A phenylalanine on a beta strand lies at the heart of this site on an archaeal ribose-5-phosphate isomerase, with more aromatic rings nearby and charged helices on either side. The binder is an antibody Fv. Every structure and binding effect here is a model's prediction, and none should be taken as a laboratory finding.

Target: MEKEVSTIFLASDHAGFALKEKIKDYLILKGYTIFDFGPFKFNKDDDYSDYAFNVAEKVVKSKDCLGVLICGSAAGMCIAANKVSGARAIAAYDSCISKLAREYNNANILCLSSRFISEDKNKKILDAFLKARFSNAERHKRRINKIEVYEKKHG

Starting Fv: VH: QVQLQQSGAELVRAGSSVKMSCKASGYTFTRYNINWVKQRPGQGLEWIGYINPYYGTTSYNEKFKGKTTLTVDRSSSTAYMQLRSLTSEDAAVYFCARPFQIQGSSPGFDLGSWGQGTTLTVSS VL: DIQMTQTTSSLSASLGDRVTISCRASQDIDLRLNWYQQKPDGTVKLLIYYANNLHSGVPSRFSGSGSGTDYSLTISNLEHEDIATYFCQQGRSSPYTFGGGTKLEIK

Predicted complex (target, then binder):
Amino acid sequence: MEKEVSTIFLASDHAGFALKEKIKDYLILKGYTIFDFGPFKFNKDDDYSDYAFNVAEKVVKSKDCLGVLICGSAAGMCIAANKVSGARAIAAYDSCISKLAREYNNANILCLSSRFISEDKNKKILDAFLKARFSNAERHKRRINKIEVYEKKHG
Amino acid sequence: QVQLQQSGAELVRAGSSVKMSCKASGYTFTRYNINWVKQRPGQGLEWIGYINPYYGTTSYNEKFKGKTTLTVDRSSSTAYMQLRSLTSEDAAVYFCARPFQIQGSSPGFDLGSWGQGTTLTVSS
Amino acid sequence: DIQMTQTTSSLSASLGDRVTISCRASQDIDLRLNWYQQKPDGTVKLLIYYANNLHSGVPSRFSGSGSGTDYSLTISNLEHEDIATYFCQQGRSSPYTFGGGTKLEIK
């Protein structure tokens, strides 16, 4: 692989299930190693927060990985994932924002909307996220460190 | 429901070869790798390798590369393992197993469905 | 090759007990660890994948924990059906090696 990140941790809730299965096939075709944490069948009564916590906890403990979480709006997945110390999740509706979140904010989890964003546009948002790299600029590192210090104090 | 039905017990002479089968049903055969695992009596499990049924490509534990050949017949949804130049060390139970996730997801990692095993006895 | 060690090869416990089975990797396996159960009749099933995720149909009295090189399987409220041998397996790098197993018997 020529990309910095080779491993994707993937999950959705019921609203994102169909898109998650298509995204999984897409990412495998592009050469990523996928760990899918479910669901593995449609379950109307599932809760997005369970999937978000599971993926986020693994992302923060693992090397060379990024998370991808899919729900109806992406908002719930993003809110829940960000409660995990070290997780930096972004709900992205366009590729510019997803790219900048990686470059400036060292985002490690992308949250996608199945309801409001088409499959093709979600793939572009995803590609931009995965191709981008953290800039390592000192101002960005400083700002991220303030988040990390806050998490340690209040976590 | 996912099933992996393995061929029956084998008694084979040292020095010869054996080919055992693993017939899959209840899912799309070409979407999941088939793994093979060895268990000698009173011993643990050894990962042998897997085959991708769509492409026919294989990954082997180096220990088994000269010993084993993995193949598939897509028309019958059947995976095969051939062992050559048999010795007493090859006497074991051999399992086929499928990950519960599709190809490209850690195919040698999360073996969710297992066959019943094929017992191989090697005679001198 | 990554060596997987289960130092306890045999364990005896009473119904209702809580037991913990340990597994140590020779190097960091980044949470890529599965637990399997092999019943006395030889049948094998997946219990836990990716360190702590229950596979479908596995009772919640089974749980997994650990990180880095040290992992554990915990069985709460032991039942007679839990008589089995338990194997860990790493998925970090090929060959995907198993631990030597821990045989659980119930008094």
């Amino acid at each position: 692989m020529e990309k910095e990140v080779s491993t994707i941790f993937l999950a959705s809730d019921h609203a994102g299930f169909a898109l998650k299965e298509k995204i999984k096939d897409y990412l495998i075709l592009k050469g990523y190693t996928i760990f899918d944490f479910g669901p593995f069948k449609f379950n109307k009564d599932d809760d997005y927060s369970d999937y978000a916590f599971n993926v986020a906890e693994k992302v923060v403990k693992s090397k060379d990985c990024l998370g991808v979480l899919i729900c109806g709006s992406a908002a719930g997945m993003c809110i829940a994932a960000n409660k995990v110390s070290g997780a930096r999740a972004i709900a992205a509706y366009d590729s510019c924002i997803s790219k900048l979140a990686r470059e400036y904010n060292n985002a490690n989890i992308l949250c996608l909307s199945s309801r409001f964003i088409s499959e093709d546009k979600n793939k572009k948002i995803l590609d931009a996220f995965l191709k981008a790299r953290f800039s390592n600029a000192e101002r960005h590192k400083r700002r991220i460190n303030k988040i990390e210090v806050y998490e340690k104090k209040h976590g | 429901q996912v099933q992996l039905q393995q061929s029956g017990a084998e008694l084979v002479r040292a020095g010869s070869s054996v080919k055992m089968s693993c017939k899959a049903s209840g899912y799309t055969f070409t979407r999941y790798n088939i793994n093979w695992v060895k268990q000698r009596p009173g011993q643990g499990l050894e990962w042998i390798g897997y085959i991708n049924p769509y492409y026919g490509t294989t990954s082997y534990n180096e220990k088994f590369k000269g010993k084993t050949t993995l193949t598939v017949d897509r028309s019958s949804s059947t995976a095969y393992m051939q062992l050559r130049s048999l010795t007493s060390e090859d006497a074991a139970v051999y399992f086929c197993a499928r990950p519960f996730q599709i190809q490209g997801s850690s195919p040698g990692f999360d073996l969710g469905s297992w066959g019943q095993g094929t017992t191989l006895t090697v005679s001198s | 090759d990554i060596q997987m060690t289960q130092t306890t090869s045999s364990l005896s416990a009473s119904l209702g007990d809580r037991v913990t089975i340990s597994c140590r990797a020779s190097q960091d396996i980044d949470l890529r660890l599965n637990w399997y159960q092999q019943k006395p009749d030889g049948t094998v099933k997946l219990l836990i994948y990716y360190a702590n995720n229950l596979h479908s149909g596995v009772p919640s009295r089974f749980s997994g924990s650990g990180s880095g090189t040290d992992y554990s399987l915990t069985i709460s409220n032991l039942e007679h059906e839990d008589i089995a041998t338990y194997f860990c397996q790493q998925g970090r790098s090929s060959p995907y090696t198993f631990g030597g197993g821990t045989k659980l018997e119930i008094k």

Numbering runs sequentially along each chain rather than following an antibody scheme. Binder residues always carry VH or VL, and unprefixed residues belong to the target.

At the start, both antibody chains touch that phenylalanine, Phe35. CDR-H3 lies along its strand, while the light chain covers Phe9, Phe37 and the helix bearing Asn54 and Lys58. Each variant is built on the best design so far, called the reference, and compared with it.

Q: True or false: with VH S105W, the binder is predicted to bind less well than the reference.

A: True, predicted binding drops. In CDR-H3, VH Ser105 grazes Lys24, Ile28 and Ile34, whereas tryptophan only brushes Ile28. VH Ile102 also loses Lys24 and VH Ser106 loses Phe35, suggesting that the big ring disturbs the loop without finding a seat.

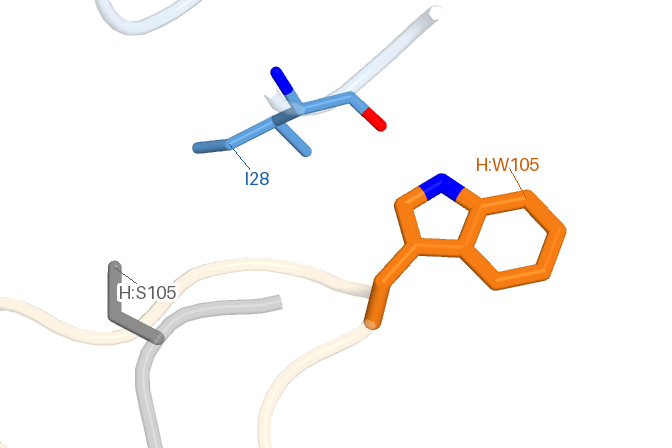
VH S105W near Ile28, with the old binder overlaid on the new pose, the old side chain gray, the new one orange and the target blue. Only one of the repeated predictions is pictured each time, with dashes for its possible hydrogen bonds; the text follows the consensus of the predictions, so the two can differ.

Q: True or false: VL R32N + VL Y96F strengthens predicted binding.

A: False; it gets far weaker, and the model cannot place the binder reliably. VL Arg32 in CDR-L1 rests against Phe35, while VL Tyr96 in CDR-L3 has no consistent target contact. Asparagine may be too short to cover the ring, but the two effects cannot be separated.

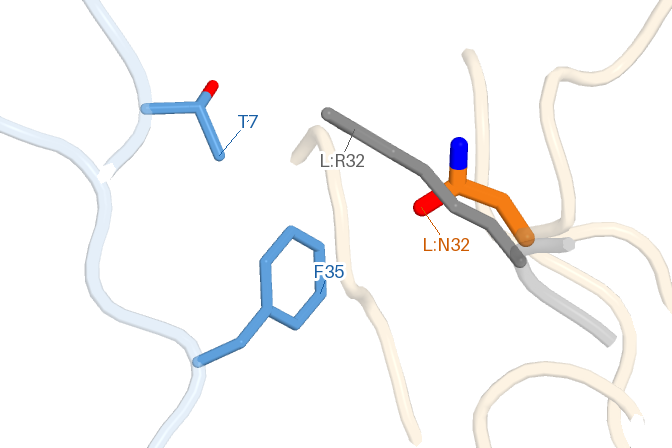
VL R32N with Thr7 and Phe35.

Q: Real talk, is VH G104L + VL Y50G bad news for binding?

A: Yes, predicted binding suffers badly, and no dependable pose emerges. VH Gly104 in CDR-H3 pairs its backbone with Ile34, and VL Tyr50 in CDR-L2 nestles against Phe9, Phe35, Phe37 and Lys58. Leucine could crowd the pairing, and glycine would leave the aromatic patch bare.

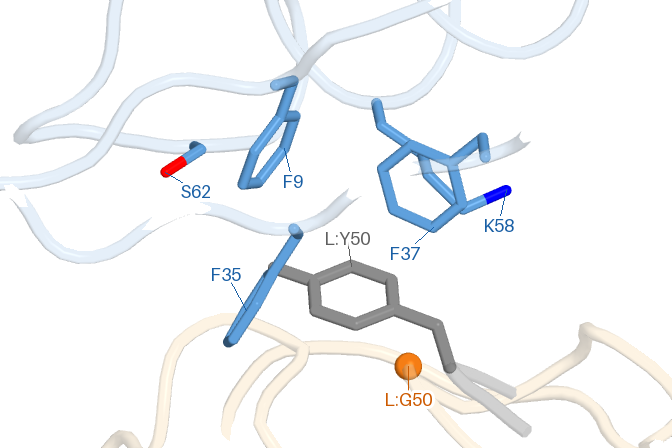
VL Y50G with Phe9, Phe35, Phe37 and Lys58.

Q: True or false: with VH Y54R + VL Y50M, the binder falls behind the reference.

A: False; it is predicted to bind better and becomes the reference. VL Met50 keeps the tyrosine's partners, Phe9, Phe35, Phe37 and Lys58, plausibly because a flexible, sulfur-bearing side chain fits well among rings. VH position 54 in CDR-H2 has no lasting target contact before or after. Neither substitution can claim the gain alone.

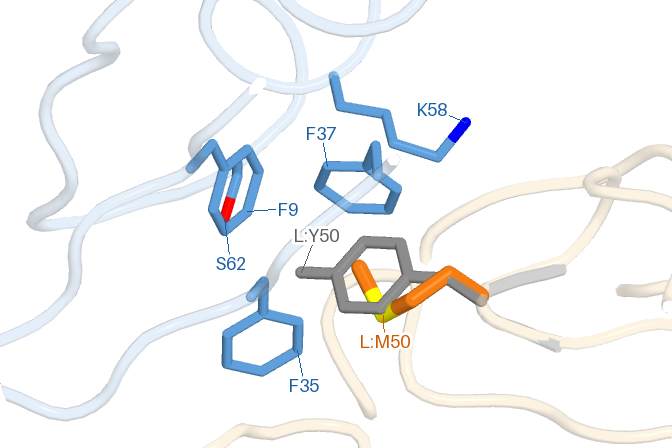
VL Y50M with Phe9, Phe35, Phe37 and Lys58.

Q: True or false: VH I102Y + VH P107I strengthens binding.

A: False; predicted binding is essentially unchanged, so the reference stays. In CDR-H3, VH Tyr102 keeps isoleucine's packing against Lys24 and Ile28 and adds a hydrogen bond to Asp25. However, VH Ile107 gives up proline's contact with Phe35, and VL Met50 loses Lys58. Gains and losses may cancel.

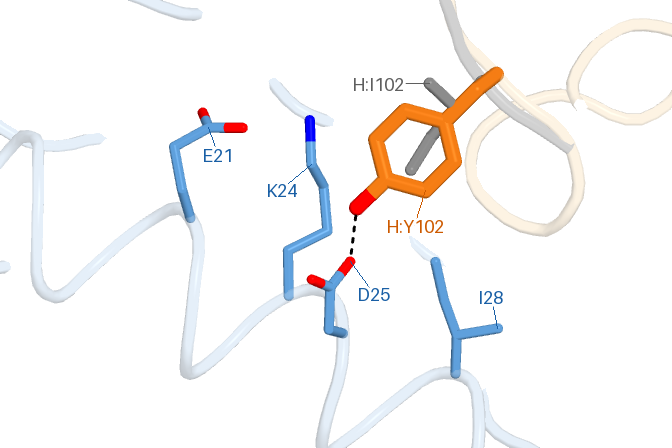
VH I102Y with Lys24, Asp25 and Ile28.

Q: Is VH N33D bad news for binding?

A: No, good news: predicted binding rises, and this is the new reference. Neither asparagine nor aspartate at this CDR-H1 position holds on to the target, so the effect looks indirect. VH Gln103 now pairs its backbone with Ile34 and packs against Ile34 and Phe35, while VH Gln101 loses Phe40 and VH Ile102 loses Lys24. The added charge may settle CDR-H3 differently.

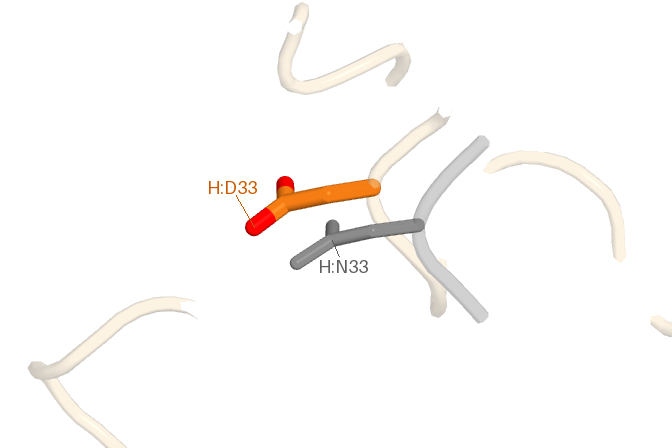
VH N33D, with no target residue close enough to draw.

Q: True or false: with VL N52W, the binder no longer matches the reference.

A: True, it is predicted to bind less well. VL Asn52 in CDR-L2 hydrogen-bonds to Lys58. Tryptophan bonds to Asn54 instead and lies across Glu57, Lys58 and Lys61, while VH Gln103 loses its packing on Ile34. Despite the broader contact, this charged helix face seems to prefer the small polar residue.

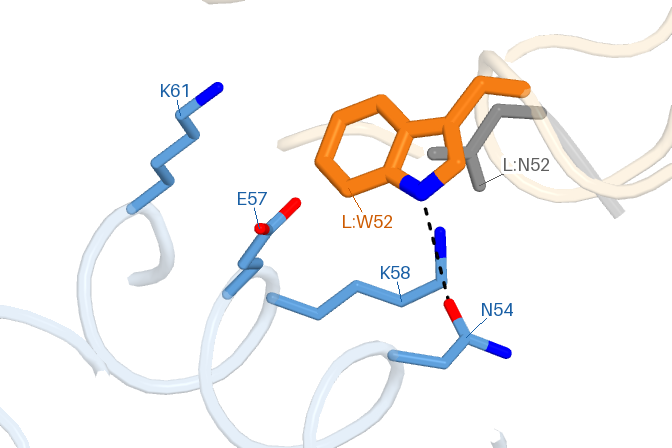
VL N52W with Asn54, Glu57, Lys58 and Lys61.

Q: True or false: VH F109Q + VL N53W improves binding.

A: False; the prediction is much weaker. In CDR-H3, glutamine abandons the contact VH Phe109 makes with Phe35. In CDR-L2, VL Trp53 still touches Phe37 and Asn54 but lacks asparagine's hydrogen bond to Asn54. VH Gln103 also lets go of Ile34 and Phe35. Either substitution could be responsible.

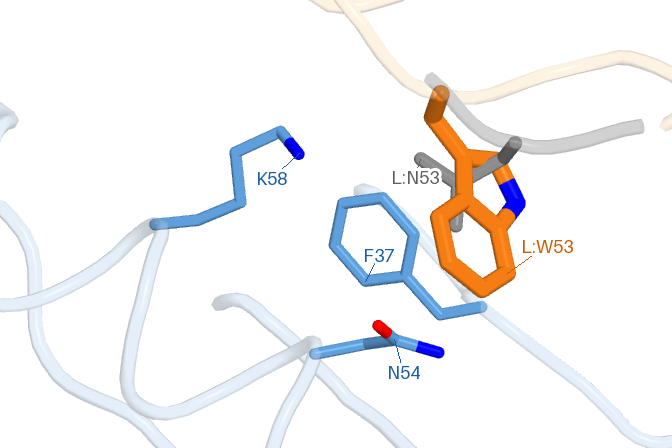
VL N53W with Phe37, Asn54 and Lys58.

Q: Real talk, does VL N53I hurt binding?

A: Yes, predicted binding falls sharply. Isoleucine packs against Phe37, Asn54 and Lys58, but its side chain cannot hydrogen-bond to Asn54. VH Gln103 again releases the strand, although VH Ile102 regains Lys24 and VH Ser106 regains Phe35. This single substitution suggests that the amide of VL Asn53 matters more than extra nonpolar contact.

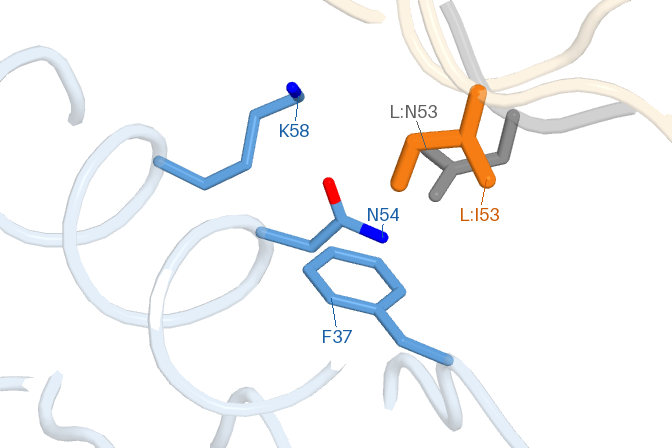
VL N53I with Phe37, Asn54 and Lys58.

Q: True or false: with VH Y55K + VH Q103H, the binder loses ground to the reference.

A: False; predicted binding improves, and both substitutions carry forward. In CDR-H3, VH His103 keeps glutamine's hydrogen bonds to the Ile34 backbone and its contact with Phe35, though not its packing on Ile34. VH Ser105 gains a backbone pairing with Tyr32, and VL Arg32 bonds to Ser62. VH position 55 in CDR-H2 stays clear of the target. The longer backbone pairing may explain the gain, but credit belongs to the pair.

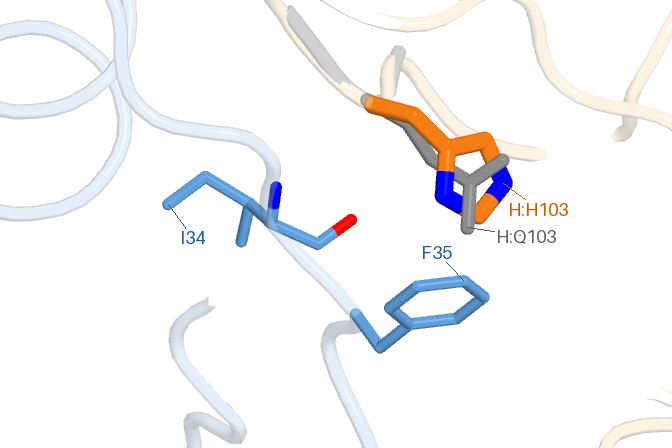
VH Q103H with Ile34 and Phe35.

Q: True or false: VH Q101N + VL Y49I strengthens binding.

A: False; modelled binding gets far weaker. VH Gln101 in CDR-H3 packs against Asp36 and bonds to its backbone, while the shorter asparagine merely skims Ile34. In the framework, isoleucine loses the contact of VL Tyr49 with Phe37. VH His103 loses its backbone pairing and Phe35 too. Both replacements may lack the necessary reach.

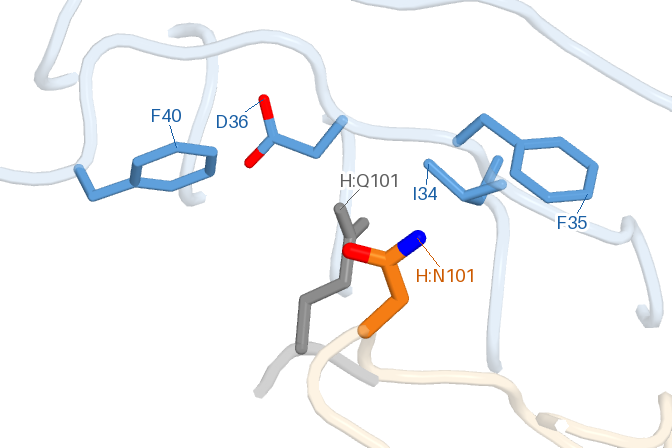
VH Q101N with Ile34, Phe35, Asp36 and Phe40.

Q: Is VH Q101W + VL Y49H bad news for binding?

A: Yes, predicted binding suffers heavily. VH Trp101 spreads over Phe35, Asp36, Phe37 and Phe40 but drops the hydrogen bond to the Asp36 backbone. VL His49 only grazes Phe37, and VH Ser106 loses its bond to Thr33. The added aromatic surface apparently cannot cover these combined losses.

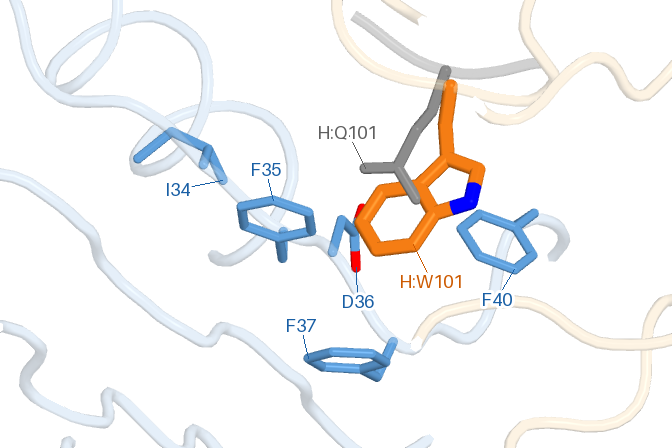
VH Q101W with Phe35, Asp36, Phe37 and Phe40.

Q: True or false: with VH H103W + VL D30Q, the binder no longer binds as well as the reference.

A: True, it is predicted to bind far less well. VH Trp103 leaves Ile34 and Phe35 for Ile28, and the loop's bonds to Gly31, Tyr32 and Thr33 vanish. In CDR-L1, glutamine loses the hydrogen bonds of VL Asp30 to Ser62 and the Lys63 backbone. Both chains lose polar anchors, so the blame cannot be divided.

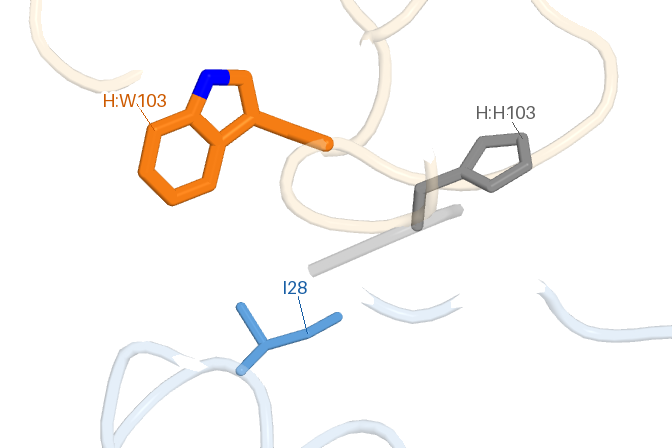
VH H103W near Ile28, with the old binder overlaid on the new pose.

Q: True or false: VH I102P improves binding.

A: False; predicted binding weakens greatly. VH Ile102 rests on Ile28, whereas proline hardly reaches Lys24. VH His103 loses Ile34 and Phe35, and the backbone pairing passes to VH Gly104. Since tyrosine appears tolerated here, proline's constrained backbone and short reach are the likely trouble.

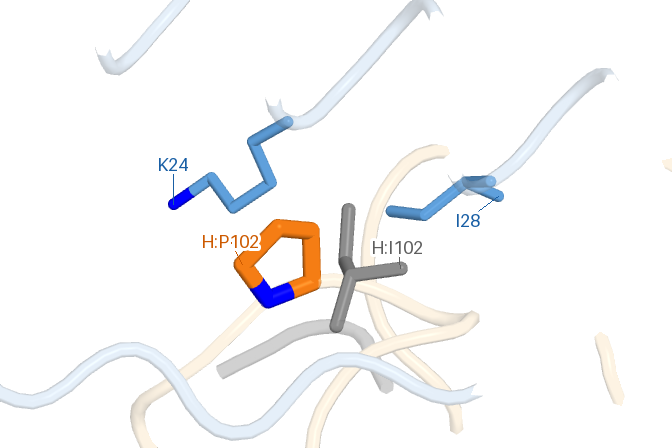
VH I102P with Lys24 and Ile28.

Q: Real talk, is VH S106G + VL Y49G bad news for binding?

A: Yes, predicted binding suffers. VH Ser106 in CDR-H3 packs against and hydrogen-bonds to Thr33, while glycine offers only a backbone bond. VL Gly49 loses Phe37, and VL Asn53 switches its bond from Asn54 to Lys58. Removing both side chains probably loosens the fit.

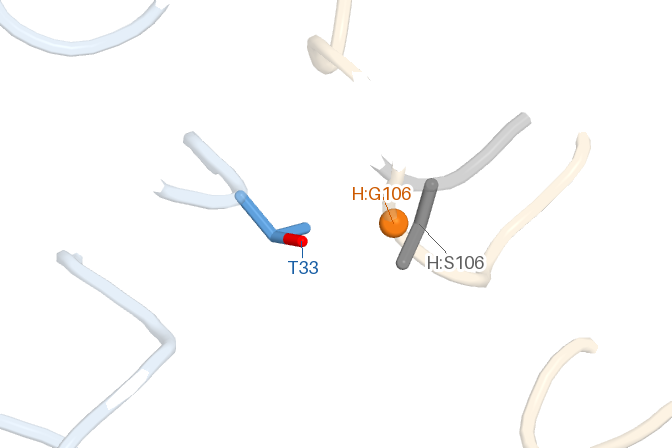
VH S106G with Thr33.

Q: True or false: with VH S105T + VL R32V, the binder falls short of the reference.

A: True, by a wide predicted margin. VH Thr105 trades serine's bonds to the Gly31 and Tyr32 backbones for packing on Lys24 and Ile34, and VH Ser106 displaces VH His103 as the partner of Ile34. VL Val32 keeps Phe35 but loses Ser62. The shifted loop and the missing arginine may both contribute.

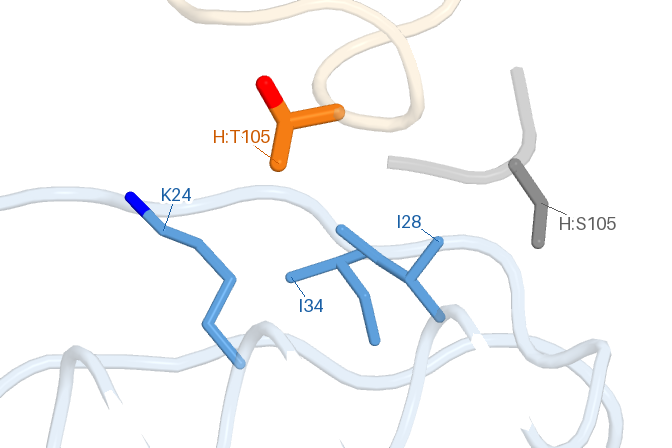
VH S105T with Lys24, Ile28 and Ile34, the old binder overlaid on the new pose.

The best design overall carries VH N33D + VH Y54R + VH Y55K + VH Q103H + VL Y50M. It has a confidently modelled interface and is predicted to bind far better than the starting Fv.

Final Fv: VH: QVQLQQSGAELVRAGSSVKMSCKASGYTFTRYDINWVKQRPGQGLEWIGYINPRKGTTSYNEKFKGKTTLTVDRSSSTAYMQLRSLTSEDAAVYFCARPFQIHGSSPGFDLGSWGQGTTLTVSS VL: DIQMTQTTSSLSASLGDRVTISCRASQDIDLRLNWYQQKPDGTVKLLIYMANNLHSGVPSRFSGSGSGTDYSLTISNLEHEDIATYFCQQGRSSPYTFGGGTKLEIK

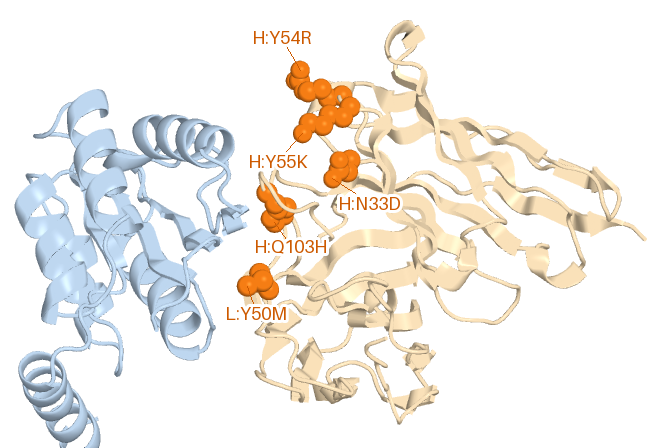
The final complex, with the target pale blue, the binder pale orange and the substituted side chains as orange spheres.

The predictions favor a CDR-H3 that follows the target's backbone from Gly31 to Asp36. That means a long amide at VH Gln101, a sizeable side chain on Ile28 at VH Ile102, VH His103 paired with Ile34, and small polar residues at VH Ser105 and VH Ser106. VH Asp33 seems to help indirectly.

Around Phe9, Phe35 and Phe37, they favor cover from VL Tyr49, VL Met50 and VL Arg32, with VL Asn52 and VL Asn53 hydrogen-bonding to Lys58 and Asn54. At the rim, VL Asp30 holds Ser62, and salt bridges persist from VH Arg31 to Asp25 and from VL Asp28 to Lys63, though neither bridge is tested directly.

The models argue against proline at VH position 102, stripping side chains from the aromatic patch, and trading a well-placed hydrogen bond for bulk.